The target is large ribosomal subunit protein eL22: MGGQKKKQVLKFTLDCTHPVEDGIMDAANFEQFLQERIKVNGKAGNLGGGVVTIERSKSKITVTSEVPFSKRYLKYLTKKYLKKNNLGDWLCVVINQDEEEEEDKD

The starting binder is a nanobody (VHH): QVQLQESGGGLVQAGGSLRLSCAASRSLSDDYTLNWYRQPPGMQRELVATINSGGSTNYADSVKGRFTISRDRARNTVYLQMNSLKPEDTGVYYCNAVEIVRGDDELHIYWGQGTQVTVSS

Modelled complex:
């Protein structure tokens, strides 16, 4: 078996557990909002062949990307969603960058 | 919406240099990254270098010290200067832009068609 080829991806987890448990956020609705905002050559994210994927498991949303973009953009979209839905500052969606592939270096 | 066109690829001997160019069909927003990817034969595409709208750069470890990304805002063009080329640098080099479109809060991702770089030993 040759060495495993590694694909460089960014992975972010948006943890909506608290606002969903409090009954003030719909994680599926938030997932759809995120999907509508990311386009590859004019097409929504997951429709562009998986360059960016957005998946939800219960109250956590995972964004995986082959291209660089910052945690700051996801924070910005989260704040816009919360303001649009009148959910205010007391909502907390935690955004973590879970994984980057590391390559050997000297 | 934005078309990216790479140029400057070709055949070069190991140890040589090439400069790739990527011209954008129009100006990007104030919030973007411009990236070079490469796809070696039979392998997946990998990030080589990135430059953001503020001018900050980052490089894959395999090309640090040999490759330099730069841009010319007036020409809407990003460059990749490749020095001390090695056979493992062989592949198709793609220009990529990631842009946040003002007003829509949308993230748009654009790809060029690629330019071939072949480094012979």
């Amino acid at each position: 078996m040759g060495g495993q080829k590694k694909k460089q991806v960014l992975k972010f987890t948006l943890d909506c557990t608290h606002p969903v448990e409090d009954g003030i956020m719909d994680a599926a609705n938030f997932e759809q909002f995120l999907q509508e905002r990311i386009k590859v050559n004019g097409k929504a994210g997951n429709l562009g062949g998986g360059v960016v994927t957005i998946e939800r498991s219960k109250s956590k949303i995972t964004v995986t990307s082959e291209v660089p973009f910052s945690k700051r953009y996801l924070k910005y979209l989260t704040k816009k969603y919360l303001k649009k839905n009148n959910l205010g500052d007391w909502l907390c969606v935690v955004i973590n960058q879970d994984e980057e592939e590391e390559e050997d270096k000297d | 919406q934005v078309q990216l066109q790479e140029s400057g690829g070709g055949l070069v001997q190991a140890g040589g240099s090439l400069r790739l160019s990527c011209a954008a069909s129009r100006s990007l927003s104030d919030d973007y990254t411009l990236n070079w990817y490469r796809q070696p034969p039979g392998m997946q595409r990998e990030l080589v270098a990135t430059i953001n709208s503020g001018g900050s750069t980052n490089y894959a470890d395999s090309v640090k010290g040999r490759f330099t990304i730069s841009r010319d805002r007036a020409r809407n063009t990003v460059y990749l200067q490749m020095n001390s080329l090695k056979p493992e640098d062989t592949g198709v080099y793609y220009c990529n832009a990631v842009e946040i479109v003002r007003g829509d809060d949308e993230l748009h991702i654009y790809w060029g068609q690629g330019t071939q770089v072949t480094v012979s030993s």

Residues are numbered sequentially along each chain, not by an antibody scheme. On the target, the site includes a strand and its flanks (R37 to N41), a loop (E66 to S70) and a helix carrying R72, Y73, Y76 and K80. The nanobody's CDR3 pairs backbone to backbone with the strand and reaches across to the helix, while CDR1 and framework residues help cover the loop. All structures and effects described here come from computation, not experiment.

## Round 1: V98A and R102Y

For this binder, V98A with R102Y is predicted to help binding. Both are in CDR3. V98 packs against the target's V67, whereas alanine only grazes V67 and P68, and position 102 has no steady contact before or after. Meanwhile, the binder's N96 gains packing on target V67, and I109 on target V51. The smaller side chain may let its neighbors settle closer, though neither substitution is tested alone. Both carry forward into the running best.

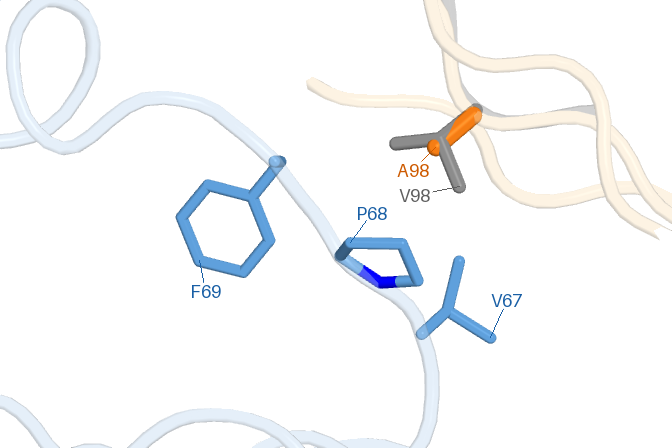
V98A beside target V67, P68 and F69, with the old side chain gray, the new one orange and the target's residues blue. In every panel, a dashed line is a polar contact in that particular model; a bond that most other predictions lack is treated as absent in the text.

## Round 2: N35T and N52T

In terms of predicted binding, N35T with N52T makes the binder inferior to the running best. N35, in CDR1, rests on the target's P68, which the shorter threonine hardly reaches. Position 52, in CDR2, has no steady contact either way. The pose shifts, and despite some new contacts, the binder's T33 and L107 lose hydrogen bonds to the backbone of target P68 and R37, respectively.

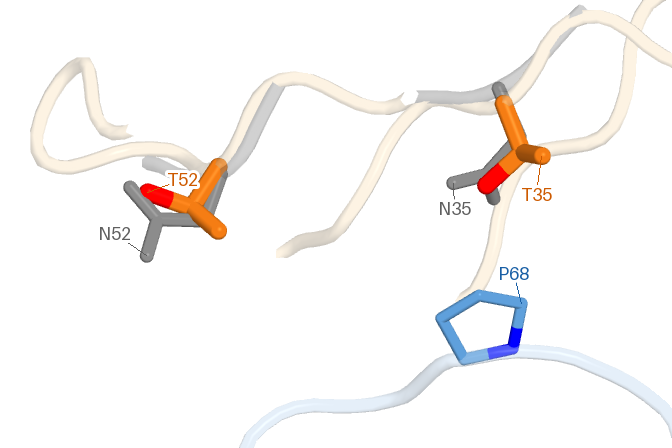
N35T and N52T with target P68, the old binder laid onto the new pose.

## Round 3: I100Y and L107A

Honestly, the I100Y/L107A mutant looks like a large step backward in the model. No reliable pose emerges. In the running best, both CDR3 residues touch the target's Y73, and L107 also packs against target I38 and F69. Alanine would probably leave that hydrophobic patch underfilled, while tyrosine might crowd the helix.

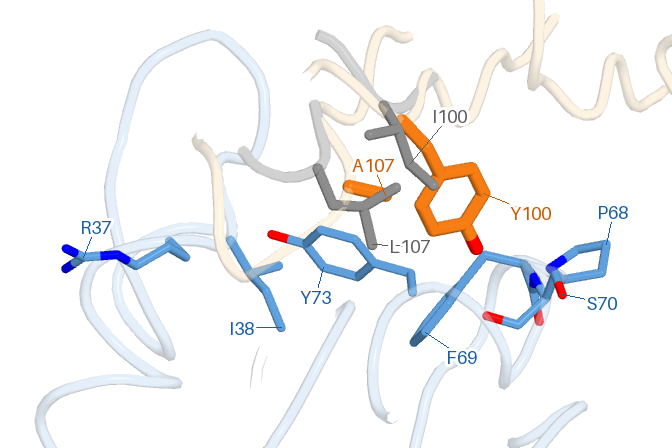
L107A and I100Y laid onto the earlier pose, near target I38, F69 and Y73.

## Round 4: N35A and L107M

N35A with L107M appears strongly detrimental to predicted binding. Alanine gives up the contact with target P68, and the binder's T33 again loses its hydrogen bond there. Methionine keeps target F69, Y73 and the backbone pairing with K39, but loses I38 and the hydrogen bonds to R37 and Y73. A flexible, unbranched chain may fit this patch less snugly than leucine.

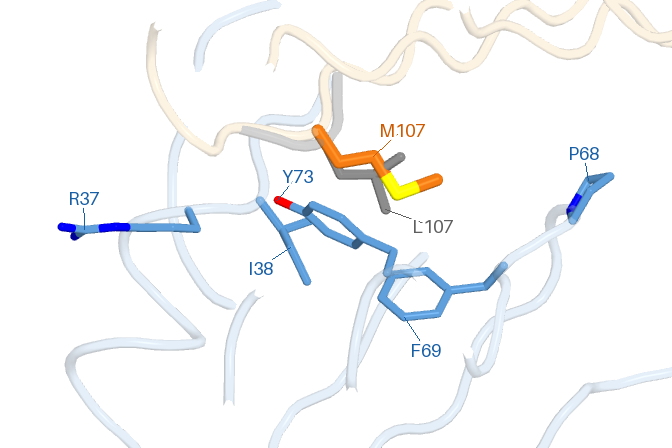
L107M among target R37, I38, F69 and Y73.

## Round 5: D31E and T50M

For this binder, D31E with T50M is expected to hinder binding severely. In the running best, D31 in CDR1 only brushes the target's R72, and T50 in CDR2 only brushes its P68. Both side chains grow longer, and the model cannot place the variant with confidence. Such faint contacts do not explain the size of the loss.

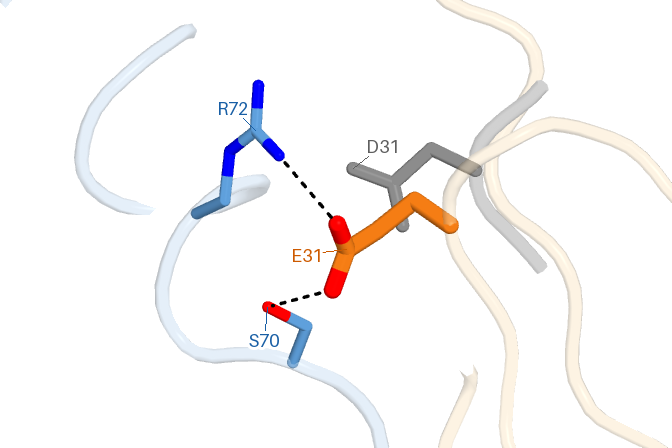
D31E near target S70 and R72.

## Round 6: D105P and L107M

In terms of modelled binding, D105P with L107M leaves the binder far inferior to the running best. There is no dependable pose. D105 ties CDR3 to the target's helix through hydrogen bonds to Y73 and Y76 and a salt bridge with K80. Proline removes the charge and constrains the backbone, just as methionine alters the packing two residues away, so either could contribute.

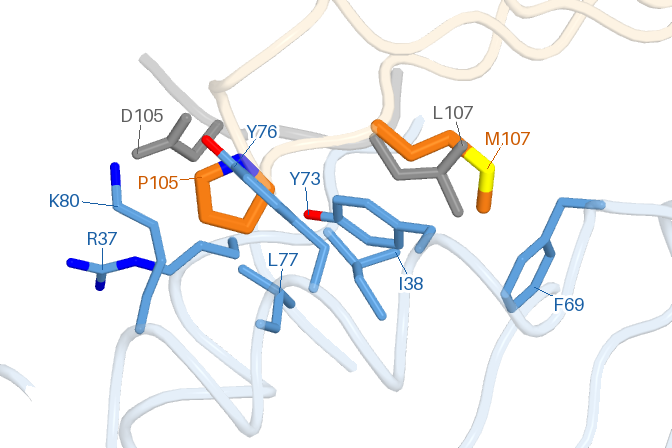
D105P and L107M laid onto the earlier pose, near target I38, F69, Y73, Y76 and K80.

## Round 7: T50P and I100V

The T50P/I100V mutant looks like a big step backward for predicted binding. Locally, little changes: proline still skims the target's P68, and valine still packs on its Y73. But the pose shifts, and the binder's L107 loses both its backbone bond to target R37 and its packing on I38. Proline may distort the strand leading into CDR2, or the shorter valine may reseat CDR3.

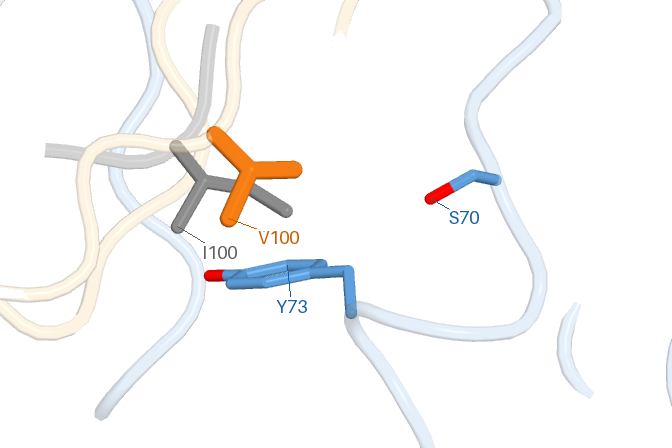
I100V beside target S70 and Y73.

## Round 8: I100V and D105F

I100V with D105F appears detrimental to binding in the model. Valine again holds the target's Y73. Phenylalanine packs on target Y76, but cannot replace aspartate's hydrogen bond to it or the salt bridge with K80. As the pose shifts, CDR3 trades contacts with target R37 and I38 for hydrogen bonds to N41.

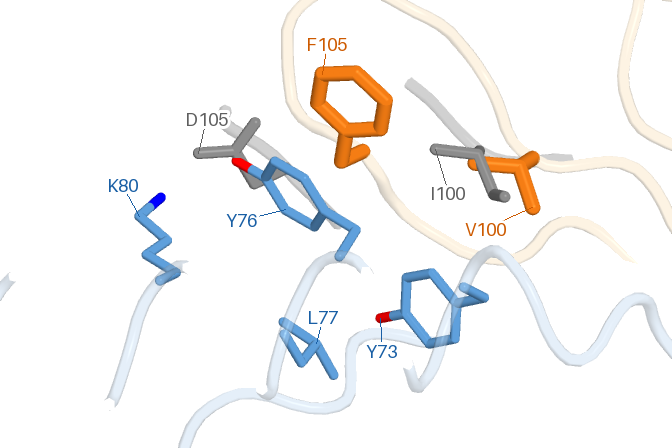
D105F and I100V against target Y73, Y76 and K80.

## Round 9: D31G and L107F

For this binder, D31G with L107F is predicted to hinder binding greatly. Glycine, like aspartate, makes only passing contact with the target's R72. The phenylalanine ring leaves target I38 and lies against P68, F69, S70 and Y73. In the shifted pose, the binder's T33, N35 and Y37 all lose contacts with the target's loop. The ring's bulk may contribute, as may a looser CDR1.

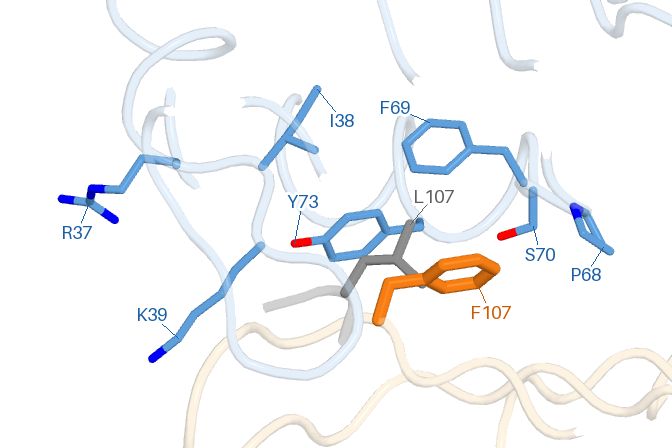
L107F among target I38, P68, F69, S70 and Y73.

## Round 10: D31W and I109F

In terms of binding the target, D31W with I109F is computed to fall far below the running best. No convincing pose is found. I109, in CDR3, pairs its backbone with target K39 and N41 and nestles among V40, V51 and V67. A rigid ring may be too big for that valine cluster, though the bulky tryptophan near target R72 could also interfere.

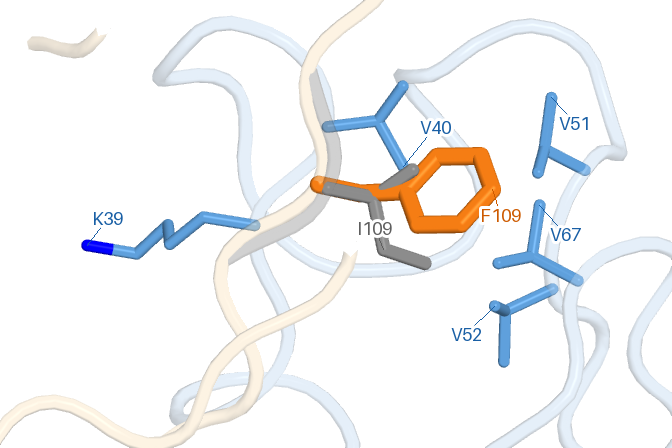
I109F laid onto the earlier pose, near target V40, V51 and V67.

## Round 11: N96E and D105N

The N96E/D105N mutant looks like a major step backward in the prediction. It too lacks a trustworthy pose. N96, at the base of CDR3, packs on the target's V67, so glutamate would put a charge against a hydrophobic surface. Asparagine at 105 keeps aspartate's shape but cannot form the salt bridge with target K80.

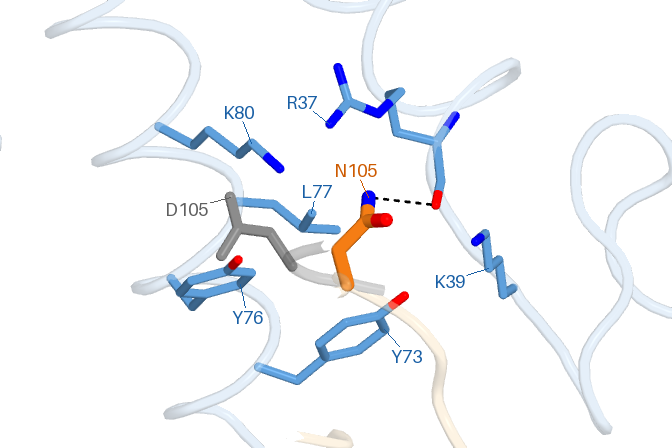
D105N near target Y73, Y76 and K80.

## Round 12: I100L and D105V

I100L with D105V appears inconsequential for predicted binding. Leucine keeps the target's Y73 and adds R72, while valine packs on target Y73 and Y76 in place of aspartate's polar bonds. The pose shifts, with CDR3 losing target R37 and the K39 salt bridge but gaining hydrogen bonds to N41 and G42. The new contacts seem to compensate, so the K80 salt bridge is not indispensable. The running best stays as it is.

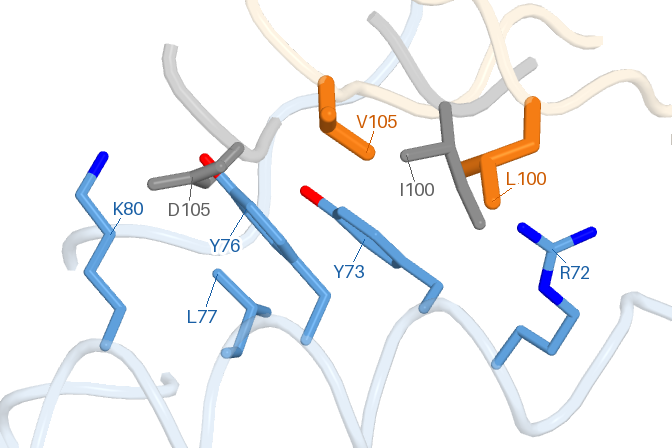
D105V and I100L against target R72, Y73, Y76 and K80.

## Round 13: L107F and I109L

For this binder, L107F with I109L is expected to hinder binding. This time phenylalanine retains target I38, F69 and Y73, and leucine retains all three valines. The backbone is what suffers: position 107 loses its bond to target R37, and 109 loses those to K39 and N41. Isoleucine's beta branch favors an extended strand, which may matter for this pairing.

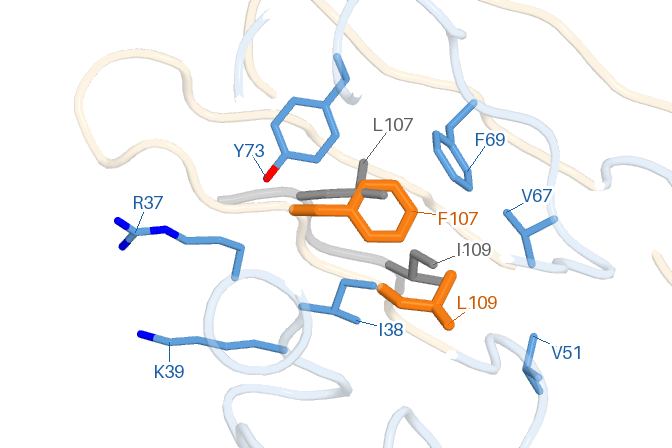
L107F and I109L near target I38, K39, V51, V67, F69 and Y73.

## Round 14: E106S and I109Y

In terms of predicted binding, E106S with I109Y makes the binder much inferior to the running best. The model settles on no credible pose. E106, in CDR3, lies against the target's R37 and forms a salt bridge with its K39, which short, neutral serine cannot do. Tyrosine brings another ring to the target's valine cluster, where it plausibly lacks room.

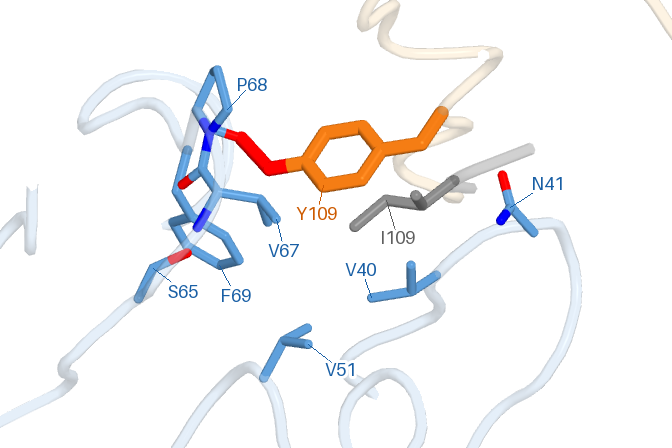
I109Y near target V40, N41, V51 and V67.

## Round 15: V101I and G103E

Honestly, the V101I/G103E mutant looks like an improvement in the model. Neither CDR3 position touches the target steadily, before or after, and the one gain is framework L47 packing on target P68. The contacts say little about why. Replacing glycine might steady the loop, or the added negative charge might suit this basic site. Both substitutions join the running best.

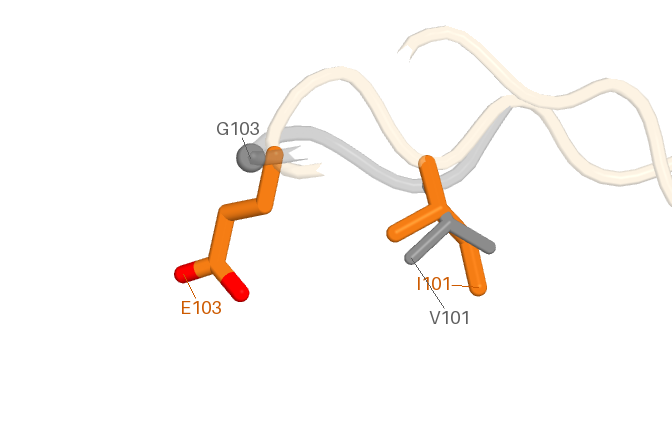
V101I and G103E, with no target residue close enough to draw.

## Round 16: N35T and G54D

N35T with G54D appears highly detrimental to computed binding. Threonine does keep the packing on target P68 here, but the binder's T33 loses its hydrogen bond to that residue, as in both earlier variants at 35. Position 54, in CDR2, has no steady contact as glycine or aspartate.

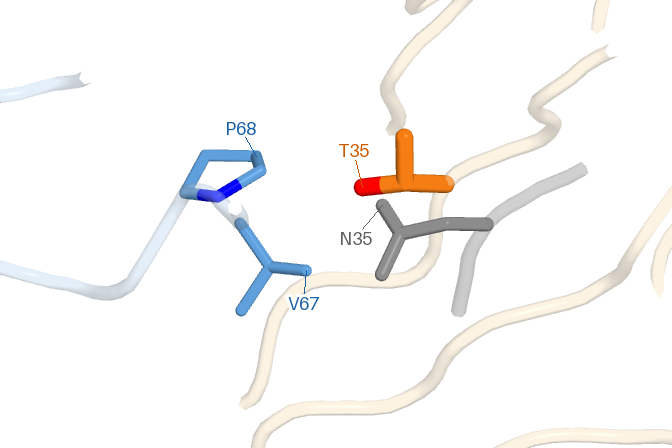
N35T beside target V67 and P68.

## Round 17: N52T and E99Y

For this binder, N52T with E99Y is predicted to hinder binding. Neither position 52 in CDR2 nor 99 in CDR3 contacts the target steadily, old or new. The binder's Q44 and Y110 even gain packing on target Q4 and N41, respectively, so the contacts leave the decline unexplained.

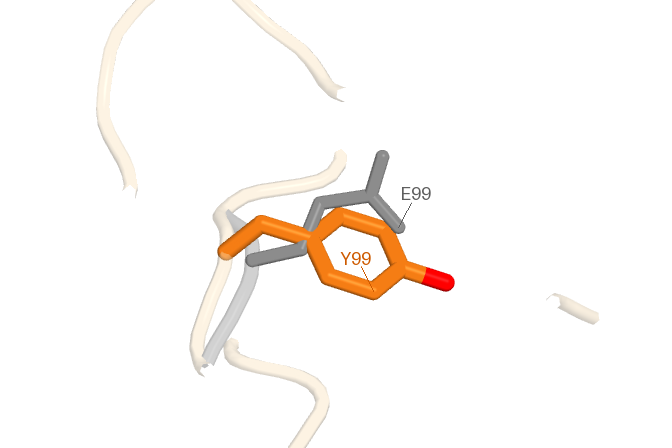
E99Y, with no target residue within drawing range.

## Round 18: G54D and H108A

In terms of modelled binding, G54D with H108A puts the binder far behind the running best. H108, in CDR3, packs on the target's K39, while alanine merely grazes its N41. Aspartate at 54 now forms a salt bridge with target R72, but in a different pose altogether. One attractive new contact need not mean a better interface.

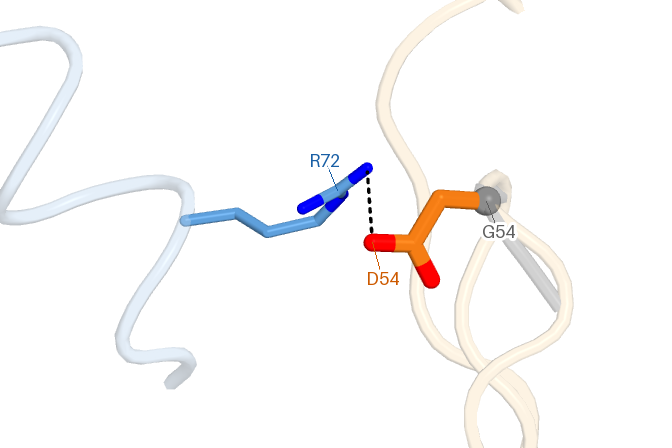
G54D with target R72, the old binder laid onto the new pose.

## Round 19: G54D and E99Y

The G54D/E99Y mutant looks like a large step backward for predicted binding. The pose shifts, though neither position makes a steady contact before or after. G54D has now accompanied a large drop with three different partners, which suggests that the CDR2 turn relies on glycine's backbone freedom.

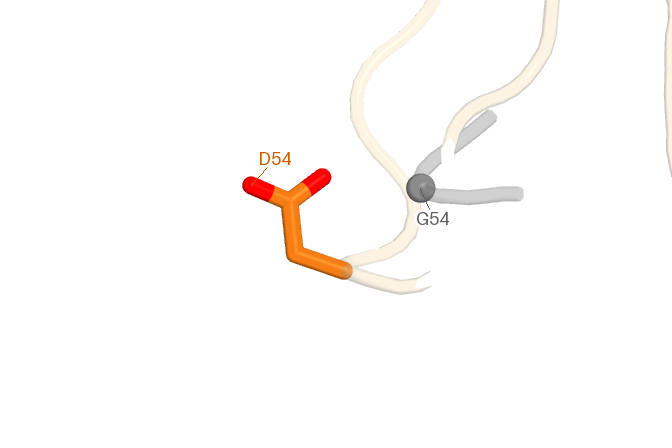
G54D, with no target residue near enough to show.

## What this target wants

The best design comes from round 15 and carries V98A, V101I, R102Y and G103E: QVQLQESGGGLVQAGGSLRLSCAASRSLSDDYTLNWYRQPPGMQRELVATINSGGSTNYADSVKGRFTISRDRARNTVYLQMNSLKPEDTGVYYCNAAEIIYEDDELHIYWGQGTQVTVSS

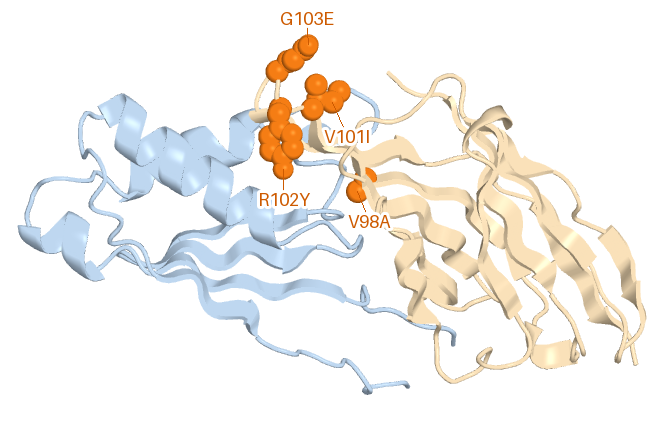
The final complex, with the target pale blue, the binder pale orange and side chains that differ from the start as orange spheres.

Its predicted binding is far better than the starting nanobody's, and the modelled interface is moderately confident. Y102 now packs on target Y76, and framework R45 forms a salt bridge with target E66. Since substitutions always came in pairs, preferences at single positions remain inferences.

The predictions favor a CDR3 that pairs with the target's strand through L107 and I109. Both want branched aliphatic side chains: leucine against target I38, F69 and Y73, and isoleucine among V40, V51 and V67. They also favor keeping E106 and H108 against target K39, and an aliphatic residue at 100 against target Y73. Aspartate at 105 suits the target's Y76 and K80, although valine ties with it when paired with L100. On the target's loop, the favored arrangement is T33 and N35 at P68, with uncharged N96 and a small residue at 98 beside V67.

The changes to avoid, by these predictions, are rings at 107 or 109, shrinking or lengthening L107, replacing N35, aspartate at 54, and anything that loosens the backbone pairing without compensation. The predicted gains come from adjusting CDR3 positions 98 and 101 to 103 while leaving its main contacts intact.